# A nanobody against a Deinococcus VapC toxin

A phenylalanine at the end of a helix marked this site, touched by all three binding loops (CDRs) of the starting nanobody. It belonged to the target, a VapC family toxin from a Deinococcus type II toxin-antitoxin system.

Target sequence: MIVLDASALLTYFFGEPGADQVEKRLPGSVMHTVNYAEVLSKLAERGLAPKAAEHQLEQAGLSQVIRIDAGTSADALAVARLRPLTRAAGLSLGDRYCLALADRLGVAAATTDRSWGTLDLGIPVEVLR

Starting nanobody: QVQLQESGGGLVQPGGSLRLSCAASGSTVSRSAVGWYRQAPGKQREPVAISLPGGFILYAEPVKGRFTISRDNAQNKVYLQMNSLKPEDTAVYYCWLYDSSSKRESWGQGTQVTVSS

In silico complex, binder last:
Amino acid sequence: MIVLDASALLTYFFGEPGADQVEKRLPGSVMHTVNYAEVLSKLAERGLAPKAAEHQLEQAGLSQVIRIDAGTSADALAVARLRPLTRAAGLSLGDRYCLALADRLGVAAATTDRSWGTLDLGIPVEVLR
Amino acid sequence: QVQLQESGGGLVQPGGSLRLSCAASGSTVSRSAVGWYRQAPGKQREPVAISLPGGFILYAEPVKGRFTISRDNAQNKVYLQMNSLKPEDTAVYYCWLYDSSSKRESWGQGTQVTVSS
């Protein structure tokens, strides 16, 4: 089980470098609802209505391979704690929610963003590239 | 340089069908996100259908069930089968491709579809 950030799922959707590695990790993966909102937001920027996009992705089987975690209030505290540790690397609020979820579940966070590979957070990180 | 060339547009009666074709060069359709957008006079360009390389296909609500996007990877082509056409489908239709290696999108010149009796 692995936690995906938004970059990983978007890389898979758009066939960018790393897409094959992401594909191998999709079954049984988890994504924070905040990171899922980032994915739907990127599709919305291309003109795809978010409700229609979500429905069609579910019909194509996305929910059978990825679980969306609704999050908890404790995630907000974990996200705040991560800010000084990740600020220099430029990780967004959404990136920190991904890391917070990985920590809460006791599993690795997966990303296609190489900057995560330089972090020493006590949270396992897989850079899929 | 990625180039996209649409064909198959024309005049058709309501309830009729058309098949649009898009020939791509300079990029590999099989590894790209591809799609069709349309623009009616006085309106913004809107998505019609997008096919993602991971096997996900996304349709705009007004065309779902009537239009089908498909790929021919061997010929490096993208198609849009348009059935049960309505006057509101009248627009210029553009082929779209997102090249995964360059992270750049490309557009065709457009082909006119007119649905009128």

All structures and binding outcomes here were computed predictions, not experimental measurements. Residues are numbered sequentially along each chain, not by an antibody scheme.

That phenylalanine, Phe14, followed Tyr12 and Phe13 and led into a target loop bearing Gly15 and Glu16. The target also offered a hydrophobic surface formed by Leu48, Leu57 and Leu62. Each variant introduced one or more swaps into the working design, the best nanobody so far, and was compared with it.

## CDR2 and CDR3 around the aromatic helix

The variant R31K/F56Y scored above the starting nanobody and became the working design. In CDR1, lysine only grazed target Phe14 and Gly15, as arginine had. In CDR2, Tyr56 kept the phenylalanine's packing against target Tyr12, Phe13, Leu57, Ala60 and Leu62. These unchanged contacts did not explain the gain, and neither swap could be credited alone.

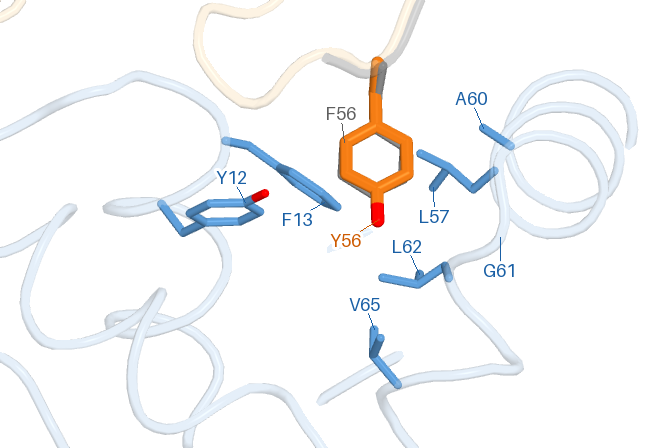
F56Y, with the old side chain in gray and the new in orange, among blue target residues including Tyr12, Phe13 and Leu57. In every panel, a dashed line is a polar contact in that particular model; the text counts only contacts that most of the models share.

With Y98F in CDR3, predicted affinity fell sharply. Tyr98 had rested against target Phe14 and Glu16 and hydrogen-bonded to the latter, whereas the variant could not be placed reliably. Phenylalanine keeps the ring but lacks the hydroxyl, which suggested that the glutamate needed a hydrogen-bond donor.

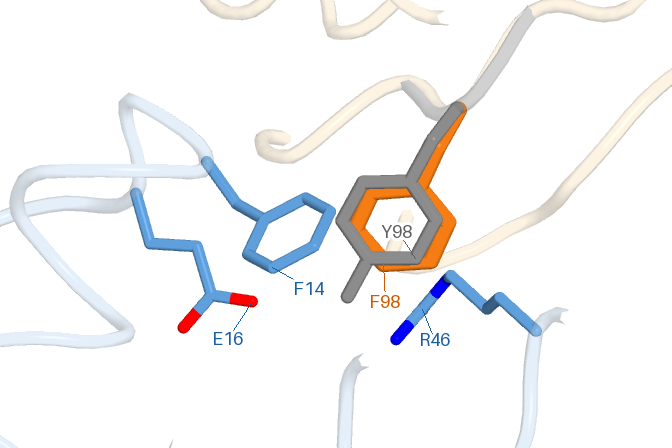
Y98F, overlaid on the earlier design's pose, beside target Phe14, Glu16 and Arg46.

The pair Y59S/S100Y was strongly disfavored by the calculation. The backbone of CDR2's Tyr59 had hydrogen-bonded to target Gln56, while CDR3's Ser100 had bonded to the backbone of target Gly15 and touched Glu16. No dependable complex emerged, so this variant alone could not apportion the loss.

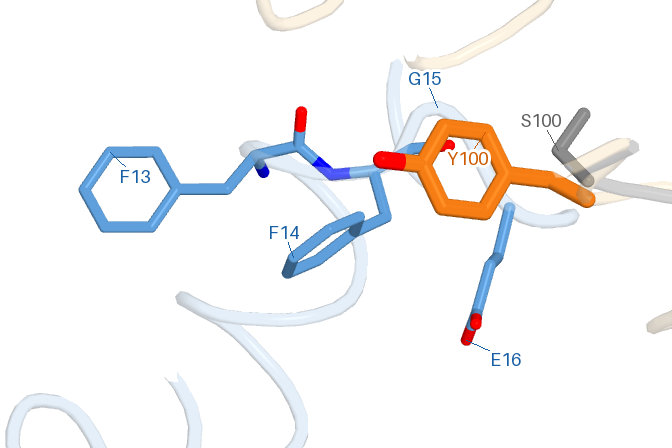
S100Y, superimposed on the earlier design's pose, near target Phe14, Gly15 and Glu16.

Y56W was predicted to strengthen binding and was carried forward. Tryptophan retained the tyrosine's packing partners, reached target Gly61 and hydrogen-bonded to target Tyr12, which lost its bond to the binder's Gly54 backbone. The larger indole probably covered this mostly nonpolar patch more fully while offering a donor at its edge.

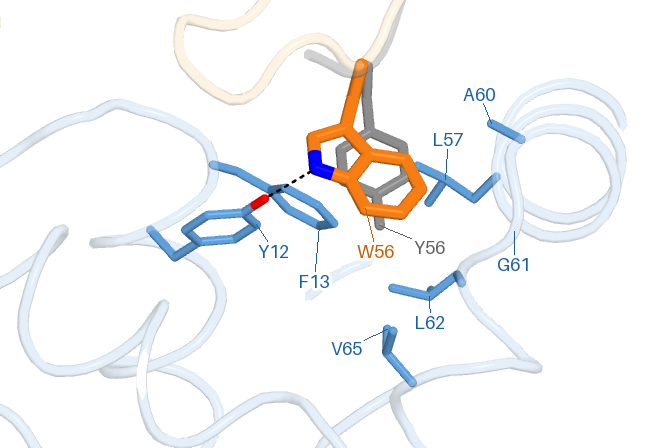
Y56W amid target Tyr12, Phe13, Leu57, Gly61 and Leu62.

L52R, also in CDR2, underperformed badly in silico. Leucine had lain against target Phe13 and Phe14, and with arginine no convincing binding mode was found. A long, charged side chain was probably costly to bury where a compact hydrocarbon had fitted.

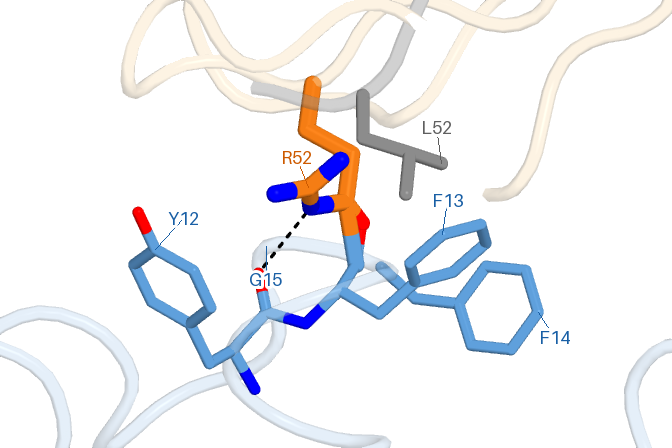
L52R next to target Tyr12, Phe13, Phe14 and Gly15.

On its own, Y59S scored far below the working design. The backbone hydrogen bond to target Gln56 gave way to marginal contact. In the binder's framework, Glu61 left target Ala52, and Lys64 switched its hydrogen bond from target Gln59 to His55. Serine has the same backbone atoms as tyrosine, so the ring may have served to hold this stretch in position.

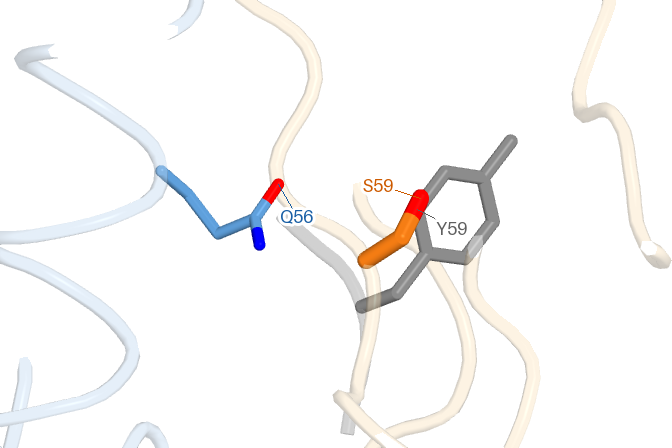
Y59S beside target Gln56.

## CDR3 and the Glu16 loop

Y98F, now made in the design carrying Trp56, was again heavily disfavored by the calculation. Without the hydroxyl that had bonded to target Glu16, the nanobody once more had no trustworthy placement. The gain in CDR2 had not made that group dispensable.

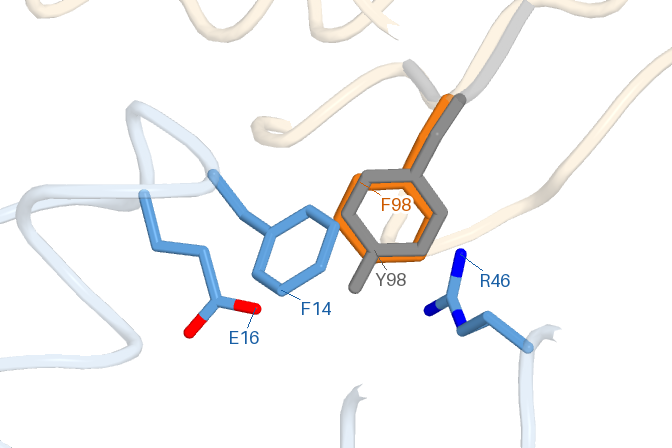
Y98F with target Phe14, Glu16 and Arg46.

Y98A was predicted to weaken binding greatly. Alanine gave up the packing on target Phe14 and Glu16 along with the hydrogen bond, and merely brushed target Arg46. A methyl group apparently could replace neither the ring nor its polar tip.

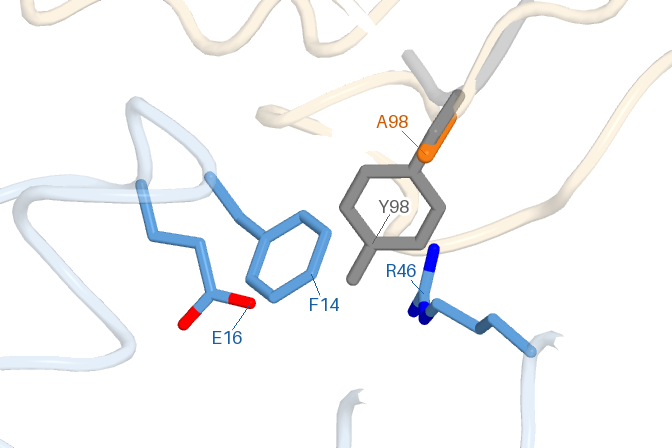
Y98A facing target Phe14, Glu16 and Arg46.

Predicted affinity rose with S100G, which joined the working design. Serine's hydrogen bond to target Gly15 disappeared, leaving glycine in only faint contact with the target from Phe14 to Pro17, and binder Pro53 also lost its packing on Gly15. The contacts did not account for the improvement, though glycine's flexibility may have relaxed the loop.

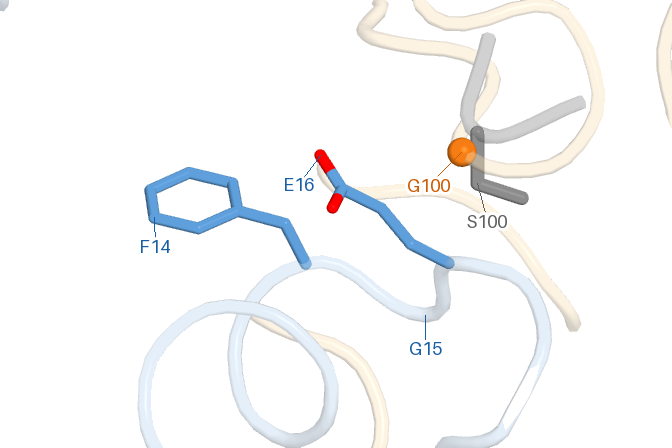
S100G alongside target Phe14, Gly15 and Glu16.

K103R scored about level with the working design and was not kept. Arginine preserved lysine's packing against target Glu16 and added a salt bridge to it, while binder Lys64 lost its bond to target Gln59. Surface salt bridges often yield little, because both charges must give up some water to pair.

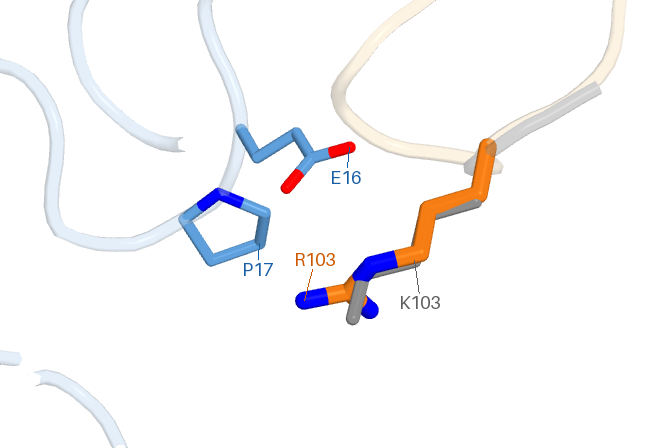
K103R near target Glu16 and Pro17.

Y98W left predicted affinity essentially unchanged, so tyrosine stayed. Tryptophan no longer packed against target Glu16, but it still hydrogen-bonded to it and leaned on target Phe14. Together with the phenylalanine and alanine results, this implied that position 98 needed an aromatic ring bearing a donor.

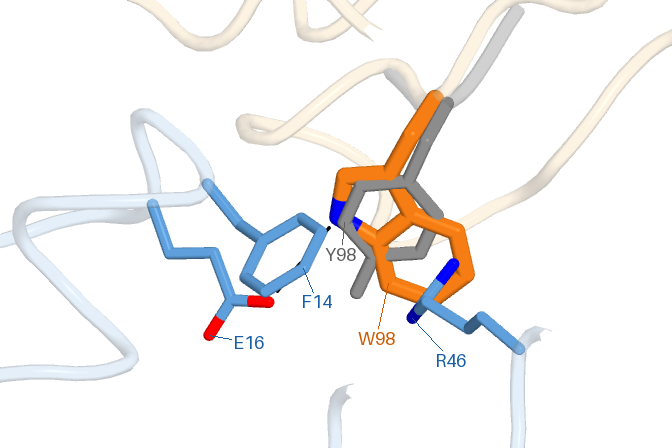
Y98W shown with target Phe14, Glu16 and Arg46.

## The hydrophobic face under CDR2

The calculation strongly disfavored L58D. Leucine had nestled against target Leu48 and Leu57. Aspartate kept Leu48 but lost Leu57, instead touching target Ala52 and bonding to the Ala49 backbone. Neighboring contacts rearranged too: binder Ile57 gained a backbone bond to target Gln56, while binder Trp56 lost its hold on target Tyr12. The new bonds apparently could not repay the cost of placing a charge among leucines.

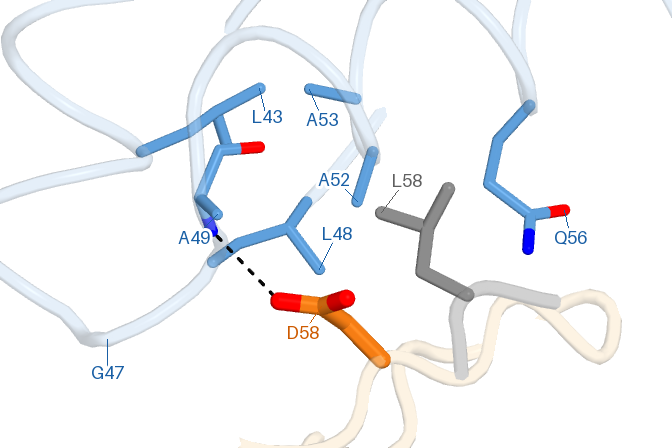
L58D among target Leu48, Ala49, Ala52, Ala53 and Gln56.

W56F/L58N underperformed by a wide margin in silico. Trp56 had bonded to target Tyr12 and Leu58 had covered target Leu48 and Leu57, but the variant gave no reliable structure for comparison. A smaller ring and a polar amide could each have thinned the hydrophobic contact, and their effects could not be separated.

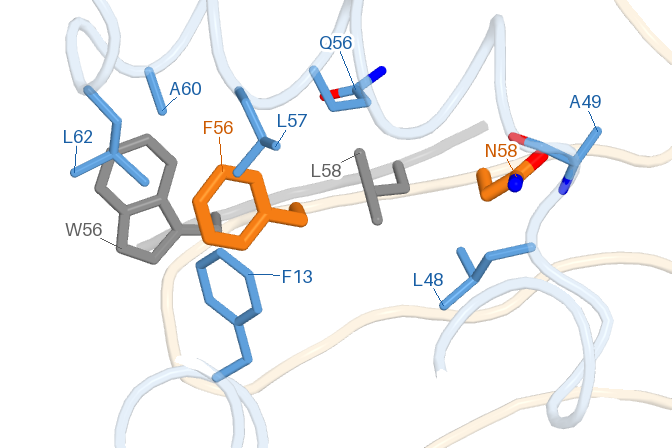
W56F/L58N with target Phe13, Leu48, Leu57 and Leu62.

P53L outperformed the working design in silico and was adopted. Proline had packed only against target Phe14, whereas leucine also reached Phe13 and Gly15 and formed a backbone-to-backbone hydrogen bond with Phe13. Proline lacks a backbone NH, so the swap plausibly supplied a donor as well as more nonpolar surface. The gain came despite the loss of binder Lys64's bond to target Gln59.

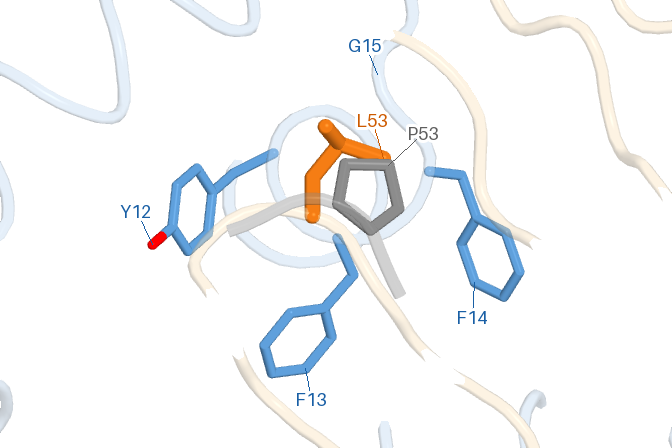
P53L beside target Tyr12, Phe13, Phe14 and Gly15.

With L58F/G100W, predicted affinity fell steeply. Phe58 kept leucine's contacts, by then target Leu48, Ala53 and Leu57, and added Gln56. In CDR3, Trp100 settled against target Glu16 and Pro17, which glycine had only skimmed. However, binder Tyr98 and Lys103 stopped packing on Glu16, and binder Glu61 left target Ala52. The added bulk may have displaced useful neighbors, although neither swap was tested alone.

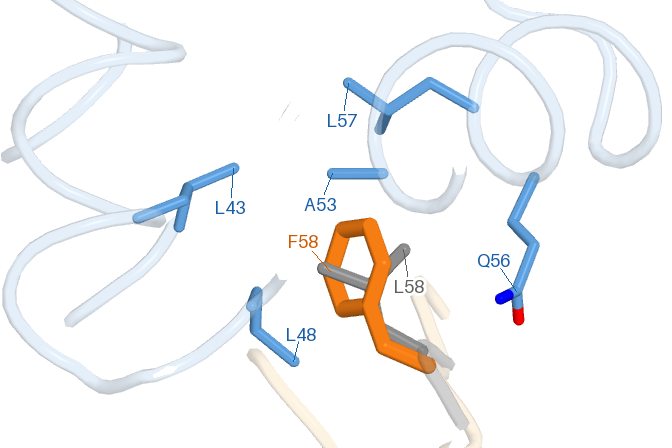
L58F among target Leu43, Leu48, Ala53, Gln56 and Leu57.

## The whole interface

The best design carried R31K/P53L/F56W/S100G. It scored far above the starting nanobody, and its interface was predicted with confidence.

Final nanobody: QVQLQESGGGLVQPGGSLRLSCAASGSTVSKSAVGWYRQAPGKQREPVAISLLGGWILYAEPVKGRFTISRDNAQNKVYLQMNSLKPEDTAVYYCWLYDGSSKRESWGQGTQVTVSS

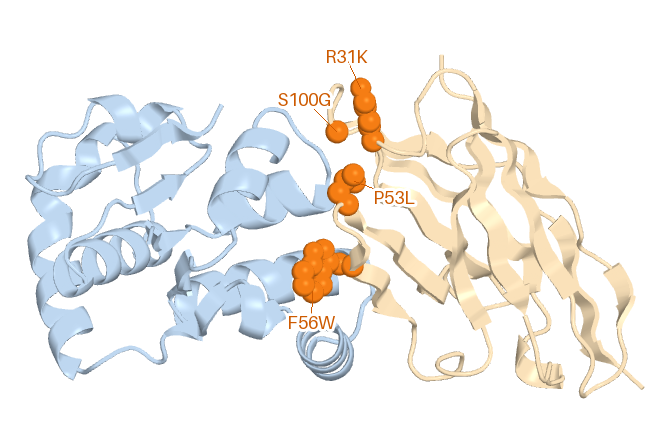
The final complex, with the target in pale blue, the binder in pale orange and side chains that differ from the start as orange spheres.

Against this target, the predictions favored a hydrophobic CDR2. Leucines at binder positions 52 and 53 covered target Phe13 and Phe14, tryptophan at 56 spanned the patch from target Tyr12 to Leu62, and leucine at 58 met target Leu48 and Leu57. Tyrosine at 59 appeared to support the backbone bond to target Gln56. In CDR3, they favored tyrosine or tryptophan at 98, pairing a ring for target Phe14 with a donor for Glu16, and glycine over serine at 100. Binder Tyr37, Trp96 and Glu105 engaged target Arg46 but were never varied.

The predictions argued against arginine at 52, aspartate at 58, serine at 59 and any side chain at 98 that gave up the donor. Enlarging 58 and 100 together was also disfavored, and an extra salt bridge from 103 brought no computed benefit.